# Mutations in a minibinder against the phosphatase KdsC

The target is the bacterial 3-deoxy-D-manno-octulosonate 8-phosphate phosphatase KdsC.

Target sequence: MRSIKHNDTSANSALRRRARKIRIVLMDVDGVLTDGKIVVCAEDGGGMADIKLFHAHDGVGLKLAKQMGLVTGVISGRRSPATAKRAIELGMDFVLQGQENKLSAYEQVLKQTGATDEQVCYIGDDLPDLPILRRVGLAVSVPNAALEVKKSAHYITDRLGGEAAVREVIEMILKAKGQWREAVGTFMIGAE

Starting binder sequence: MYSKAMTNEQLLADLRTALDKVKAGKGHLNDVAFYIIALEHHGDKSPELKEYKAEYEEEKRKAQ

Structure prediction before any mutation:
Amino acid sequence: MRSIKHNDTSANSALRRRARKIRIVLMDVDGVLTDGKIVVCAEDGGGMADIKLFHAHDGVGLKLAKQMGLVTGVISGRRSPATAKRAIELGMDFVLQGQENKLSAYEQVLKQTGATDEQVCYIGDDLPDLPILRRVGLAVSVPNAALEVKKSAHYITDRLGGEAAVREVIEMILKAKGQWREAVGTFMIGAE
Amino acid sequence: MYSKAMTNEQLLADLRTALDKVKAGKGHLNDVAFYIIALEHHGDKSPELKEYKAEYEEEKRKAQ
């Protein structure tokens, strides 16, 4: 999977065909938007003191995705105010937290959007992501994911979770759709 | 479940429900915090949000 990016023209063509169909980009938070590290404080005041390190390039990438018409969202088993704040700031269409069963949350997104599995990209890093990864049209893993997730992916990013992996995926999708130059252009020309 | 398309009325109702669950010992403070964050981002200035935020702060205090 990792070499598809540079070495196999037919595999690259298959990957581009999958990416062109994508309407919806869903992702895990910990280990995807972040590096997966958890901060624990001995005097944690009731669970409201969660801390997450998000990469700024993912933020710009996700805003460009929205500008180009992609639906975006997160599905997380955790209940994190930091995630809520970041995802809402980025204009994400869906913020699904506290999801013990991620597949149920995924099915709700399909129902609300009318999308098919083939139109969804999911970016995951750990075992709870597998039921979704096995269904979506573009299953993506990060390099710092569990082995089982990497084996299930159509694409493994070059960038790590928490180190702009999501930005990399957005760029790939927009390039496959022929929209990357326009996306960059709207950012650079917005002052006129 | 949060969707960007939700109205302030829908978010306030969900916030009320999340607070009631916490007060009954069946909910999560971070679900309450989530709806407060969403309502503030939506620009809600209602007396209900002010009241619910005060209830939230009291429940946080009790949990410490």

All structures and outcomes here are computed, and none has been confirmed by experiment.

## Mutant 1: K4N+A33L+A38I

With K4N+A33L+A38I in place, the binder is predicted to bind worse than the parent sequence, here the starting design. In the parent, binder K4 forms a backbone hydrogen bond with target D93, though it lies near the like-charged target K66. Binder A33 and A38, on helix 2, only graze target P81 and I88. The mutant has no reliable pose. Larger side chains may crowd the helix contact, but the three effects cannot be separated.

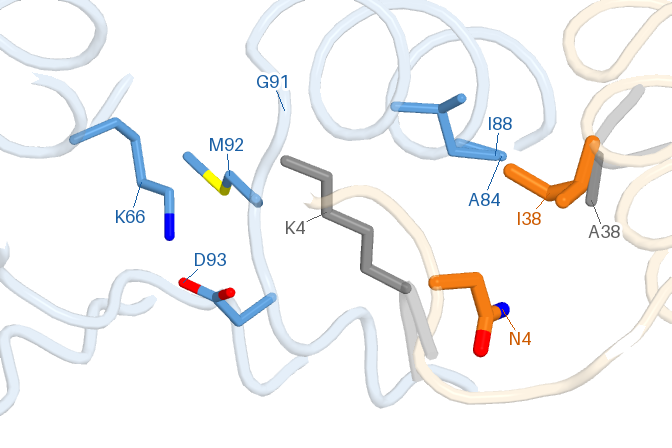
K4N and A38I laid onto the parent pose near target K66, I88 and D93, with old side chains gray, new ones orange and target residues blue. Only one of the repeated predictions is pictured each time, with dashes for its possible hydrogen bonds; the discussion ignores those that don't recur across predictions.

## Mutant 2: Y2L+N30W+A33I

Carrying Y2L+N30W+A33I, the design is expected to be a weaker binder than the parent sequence. In the parent, binder Y2 rests against target I88 and V95 and pairs with the V95 backbone. Binder N30 hydrogen-bonds to the backbone of target R79 and touches P81. Losing the aromatic ring, replacing the small amide or enlarging A33 could each contribute, and no placement of the mutant is trustworthy.

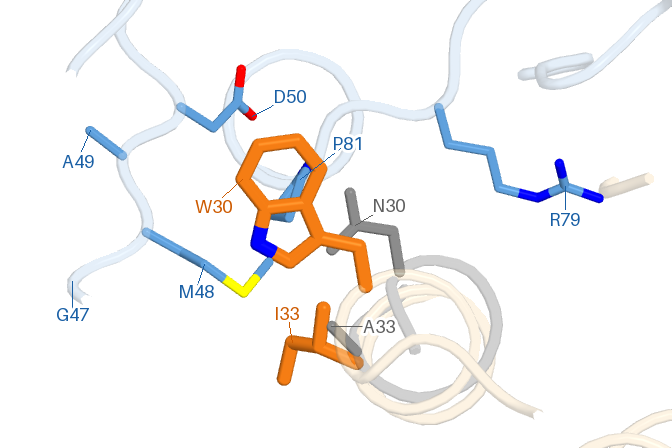
N30W and A33I, shown with target residues including R79 and P81.

## Mutant 3: F34L

With F34L, predicted binding comes out stronger than for the parent sequence. On binder helix 2, F34 contacts target A84 and V95. L34 keeps only V95, while the neighboring binder A33 now settles against target P81. The smaller, still hydrophobic leucine may let the helix seat more closely. F34L is carried forward.

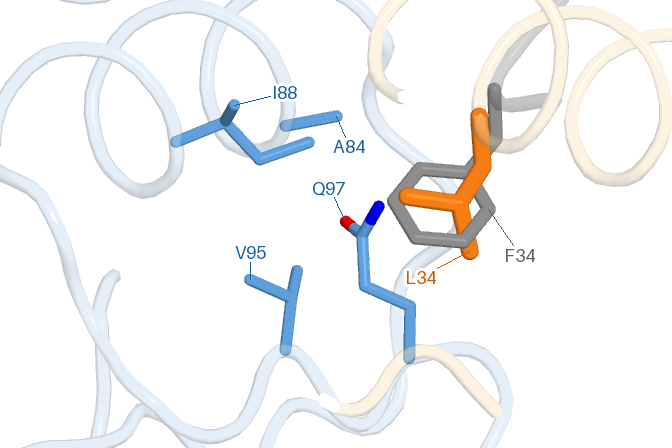
F34L beside target A84, I88, V95 and Q97.

## Mutant 4: M1Q

Under M1Q, predicted binding stays about level. The binder's N-terminal methionine lies against target L96 and Q108, whereas glutamine contacts target Q97 and hydrogen-bonds to its backbone. The polar contact appears to offset the lost packing, and the parent sequence keeps M1.

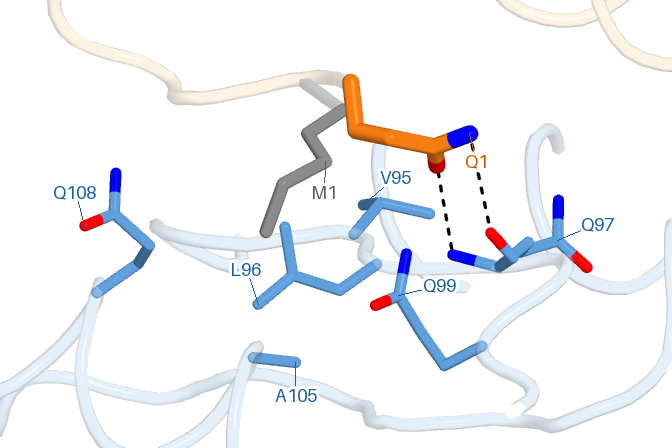
M1Q near target L96, Q97 and Q108.

## Mutant 5: S3Q+N30Q+L34I

Relative to the parent sequence, S3Q+N30Q+L34I gives a far poorer predicted binder. In the parent, binder S3 touches target F94, N30 bonds to the target R79 backbone and L34 meets target V95. The mutations lengthen both polar side chains and move the branch point at position 34. Side-chain shape may therefore matter even when polarity is conserved, although without a dependable pose the cause remains open.

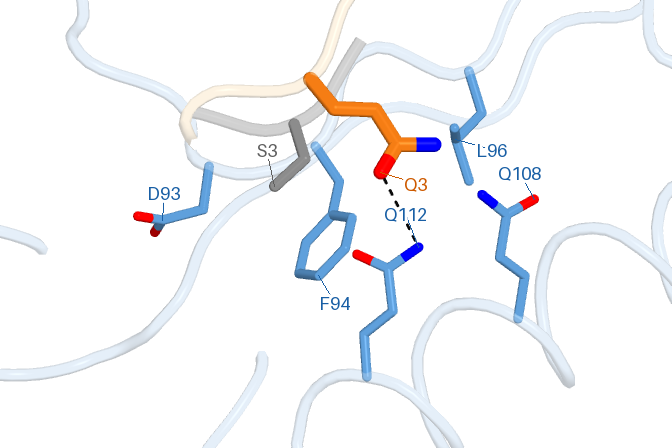
S3Q near target D93, F94 and L96.

## Mutant 6: Y2F+H28Y+A38L

Swapping in Y2F+H28Y+A38L is expected to leave the binder much weaker. Y2F removes the hydroxyl from the binder ring next to target I88 and V95, H28Y enlarges a loop residue touching target R79, and A38L adds bulk beside I88. The complex cannot be modelled with confidence, and no single mutation can be blamed.

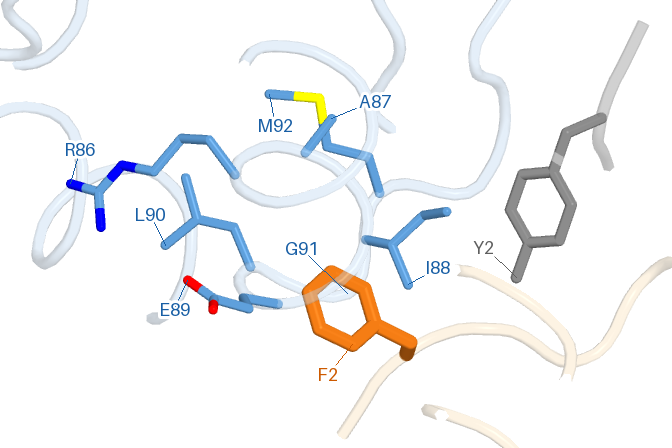
Y2F laid onto the parent pose near target I88, G91 and M92.

## Mutant 7: D31T

With D31T in place, the binder is predicted to bind far worse. Binder D31, on helix 2, lies against target R79 and forms a salt bridge with it. Neutral threonine cannot supply that charge pairing, and the mutant finds no well-defined pose. The salt bridge probably helps fix this end of the helix on the target.

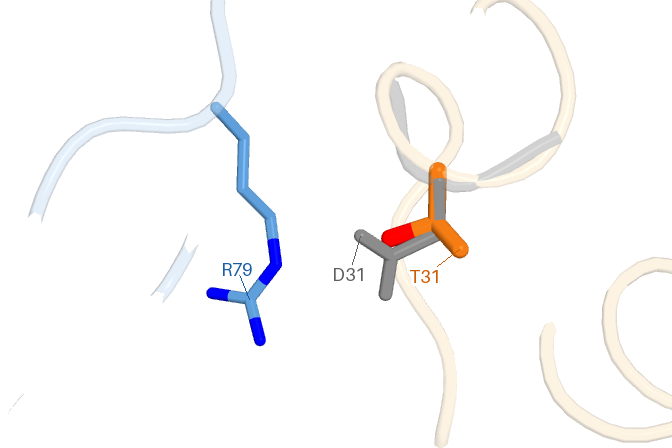
D31T laid onto the parent pose beside target R79.

## Mutant 8: I37R

Carrying I37R, the design is expected to be a much weaker binder than the parent sequence. Binder I37 sits against P81, A84 and K85 along a target helix, where a compact aliphatic group suits the proline ring, the alanine methyl and the lysine's carbon chain. Arginine brings a long, charged side chain to this patch and may also repel K85. No reliable arrangement emerges.

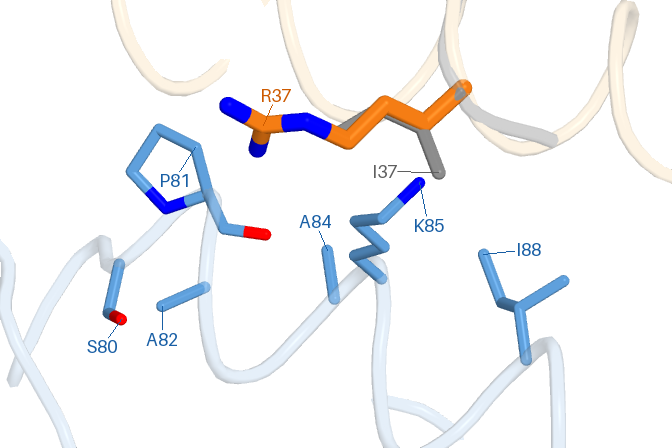
I37R laid onto the parent pose near target P81, A84 and K85.

## Mutant 9: I37Q

With I37Q, computed binding comes out far weaker than for the parent sequence, and the pose is again uncertain. Glutamine is uncharged, so repulsion from target K85 cannot explain both mutants at this position. The likelier shared cause is loss of isoleucine's hydrophobic fit against target P81, A84 and K85.

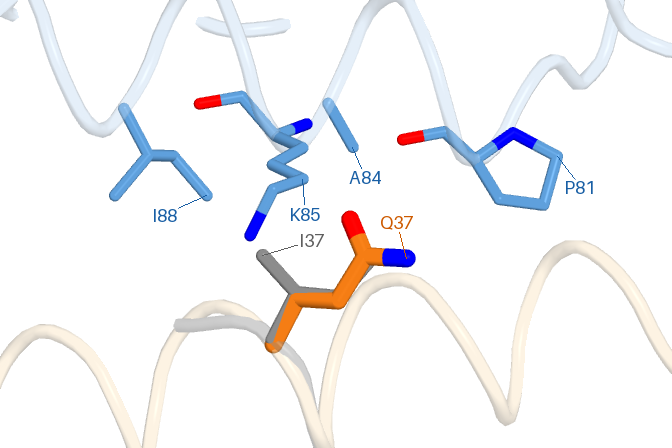
I37Q laid onto the parent pose near target P81, A84, K85 and I88.

## Mutant 10: D31P

Under D31P, predicted binding falls sharply. Proline removes the binder carboxylate that pairs with target R79 and may also strain helix 2. As with threonine, no credible pose results, which points to the missing salt bridge as the common factor.

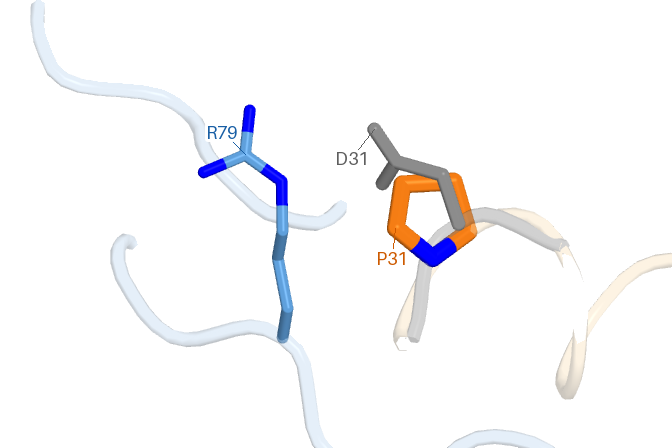
D31P laid onto the parent pose beside target R79.

## Mutant 11: N30R

Relative to the parent sequence, N30R makes a far poorer predicted binder, with no dependable pose. The short amide of binder N30 reaches the backbone of target R79 while fitting against P81. Arginine can also donate hydrogen bonds, but it is probably too long to reproduce this geometry, and it adds positive charge beside R79.

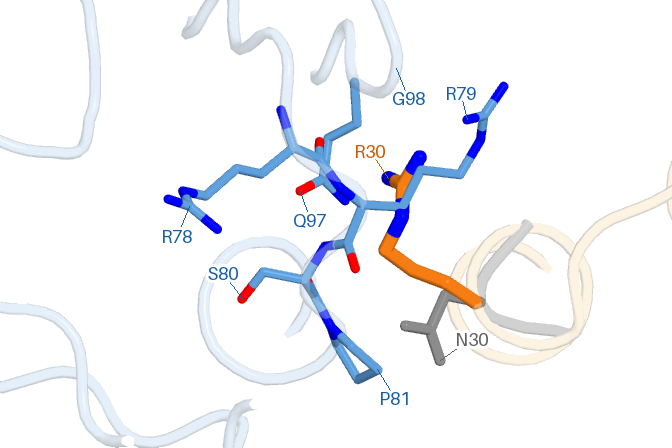
N30R laid onto the parent pose near target R78, R79 and P81.

## Mutant 12: K50A

Swapping in K50A is expected to leave the binder stronger. Position 50 lies on binder helix 3, and neither lysine nor alanine makes lasting contact with the target, so the contacts do not explain the gain. An indirect effect through helix stability or net charge is possible. K50A joins F34L in the parent sequence.

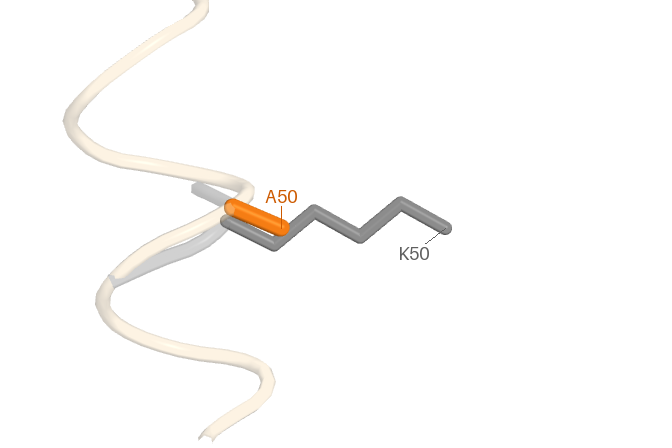
K50A, with no target residue close enough to be drawn.

## Mutant 13: L19I+H28Y+H42R

With L19I+H28Y+H42R in place, the binder is predicted to bind better. Binder Y28 contacts target R79 as histidine did, and its larger ring may suit the arginine's flat, charged group. Binder positions 19 and 42, on helices 1 and 2, make no persistent target contact before or after, while binder L34 gains contact with target A84. H28Y also appears in the much weaker mutant 6, and neither mutant isolates it, so the credit belongs to the set. All three mutations are carried forward.

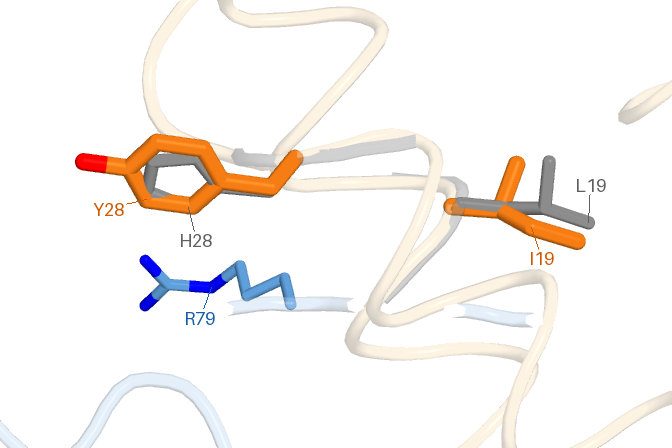
H28Y and L19I, shown with target R79.

## Mutant 14: L34I

Carrying L34I, the design is expected to be a weaker binder than the parent sequence. Both isomers contact target A84 and V95, but in the mutant, binder I37 trades target A84 for I88. Isoleucine branches closer to the backbone and may nudge helix 2 out of its preferred seating. Together with F34L, this suggests that position 34 selects for shape as well as hydrophobicity.

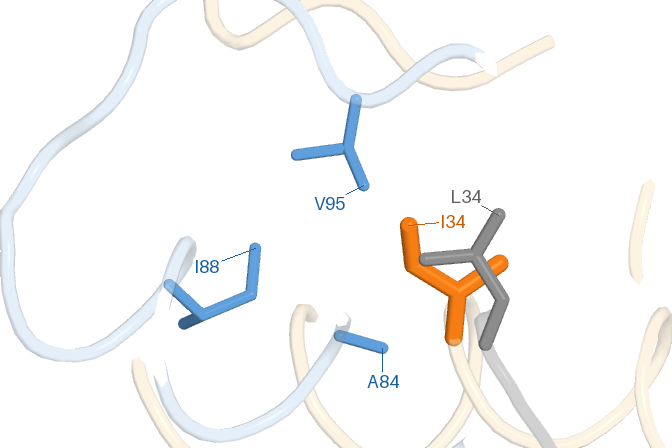
L34I beside target A84, I88 and V95.

## Mutant 15: M1L+S3F+A38W

With M1L+S3F+A38W, predicted binding comes out far weaker than for the parent sequence. In the parent, binder M1 lies against target F94, L96 and Q108, S3 touches F94, and A38 only brushes target I88. The new aromatic rings may not fit where small residues stood, but the mutant cannot be placed reliably and the individual effects are unresolved.

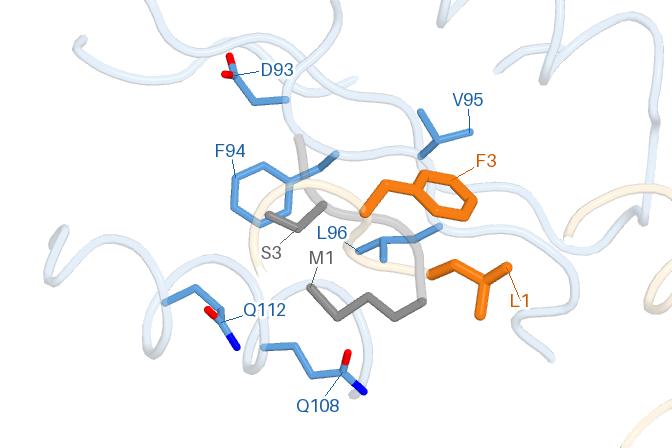
M1L and S3F near target F94, L96 and Q108.

## Mutant 16: S3I+N30D+L34I

Under S3I+N30D+L34I, predicted binding drops steeply. The pose shifts, and the binder's N-terminal segment slips along the target strand. Binder I3 leaves target F94 for I88 and V95 and forms a backbone hydrogen bond with D93. Binder Y2 moves from I88 to D93 and F94, while M1 gives up L96 and Q108 and pairs with the V95 backbone.

Binder D30 still touches target R79 and P81 but loses the hydrogen bond to the R79 backbone, consistent with a carboxylate lacking asparagine's donor group. Binder I34 leaves target V95 and lies against S80, P81 and A84. L34I is unfavorable alone, and the larger loss here suggests that one or both of the other mutations add to the cost.

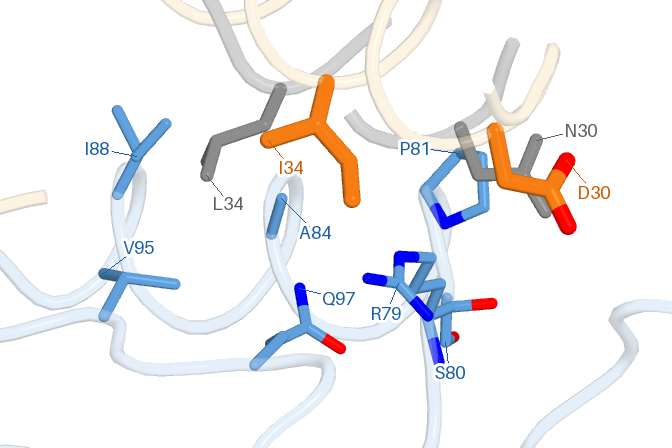
L34I and N30D near target R79, S80, P81, A84 and V95.

## Mutant 17: Y2I+I37E+H41I

Relative to the parent sequence, Y2I+I37E+H41I gives a much poorer predicted binder. The mutations remove the rings of binder Y2 and H41, both against target I88, and put a charge on the patch that I37 covers. Glutamate could in principle pair with target K85, yet no convincing pose forms. This fits the earlier polar replacements of I37, although its share is not isolated.

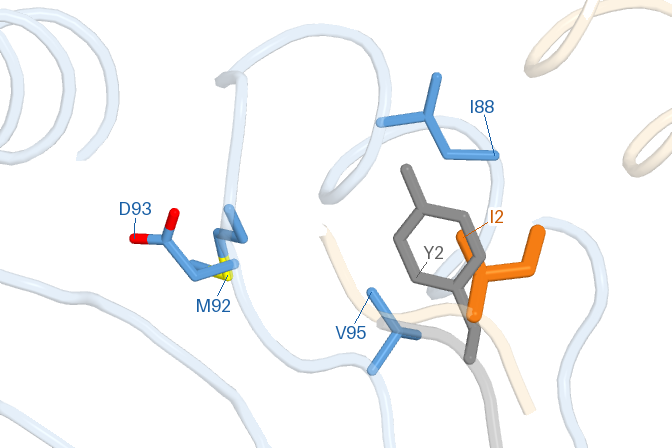
Y2I near target I88, M92, D93 and V95.

## Final design

The best design is mutant 13, which carries L19I+H28Y+F34L+H42R+K50A. It is predicted to bind far better than the starting design, and its interface is modelled with confidence.

Final binder sequence: MYSKAMTNEQLLADLRTAIDKVKAGKGYLNDVALYIIALEHRGDKSPELAEYKAEYEEEKRKAQ

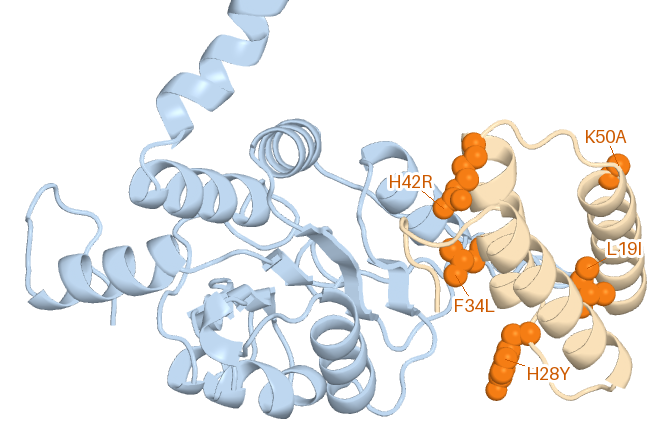
The final complex, with the target pale blue, the binder pale orange and side chains that differ from the start as orange spheres.

## What the predictions favor for this target

The predictions favor a binder whose N-terminal segment runs along target G91 to L96, with backbone hydrogen bonds from binder Y2 to target V95 and from binder K4 to target D93. Binder position 1 accepts methionine or glutamine. Y2 and H41 cover target I88, and S3 touches target F94. These three are best retained, though they were changed only in combinations.

Around target R79, the preferred binder residues are an aspartate at 31 for the salt bridge and a short, neutral hydrogen-bond donor, asparagine, at 30, with a ring at 28 alongside. Against the target helix from P81 to I88, the predictions favor aliphatic side chains of particular shape: isoleucine at 37, and leucine over phenylalanine or isoleucine at 34. Positions off the interface can also help, as K50A suggests.

The changes to avoid are polar or charged residues at 37, loss of the acid at 31, and long or charged residues at 30. Added bulk at 3, 33 or 38 also calls for caution, since every mutant containing it is predicted to bind worse, though always alongside other mutations.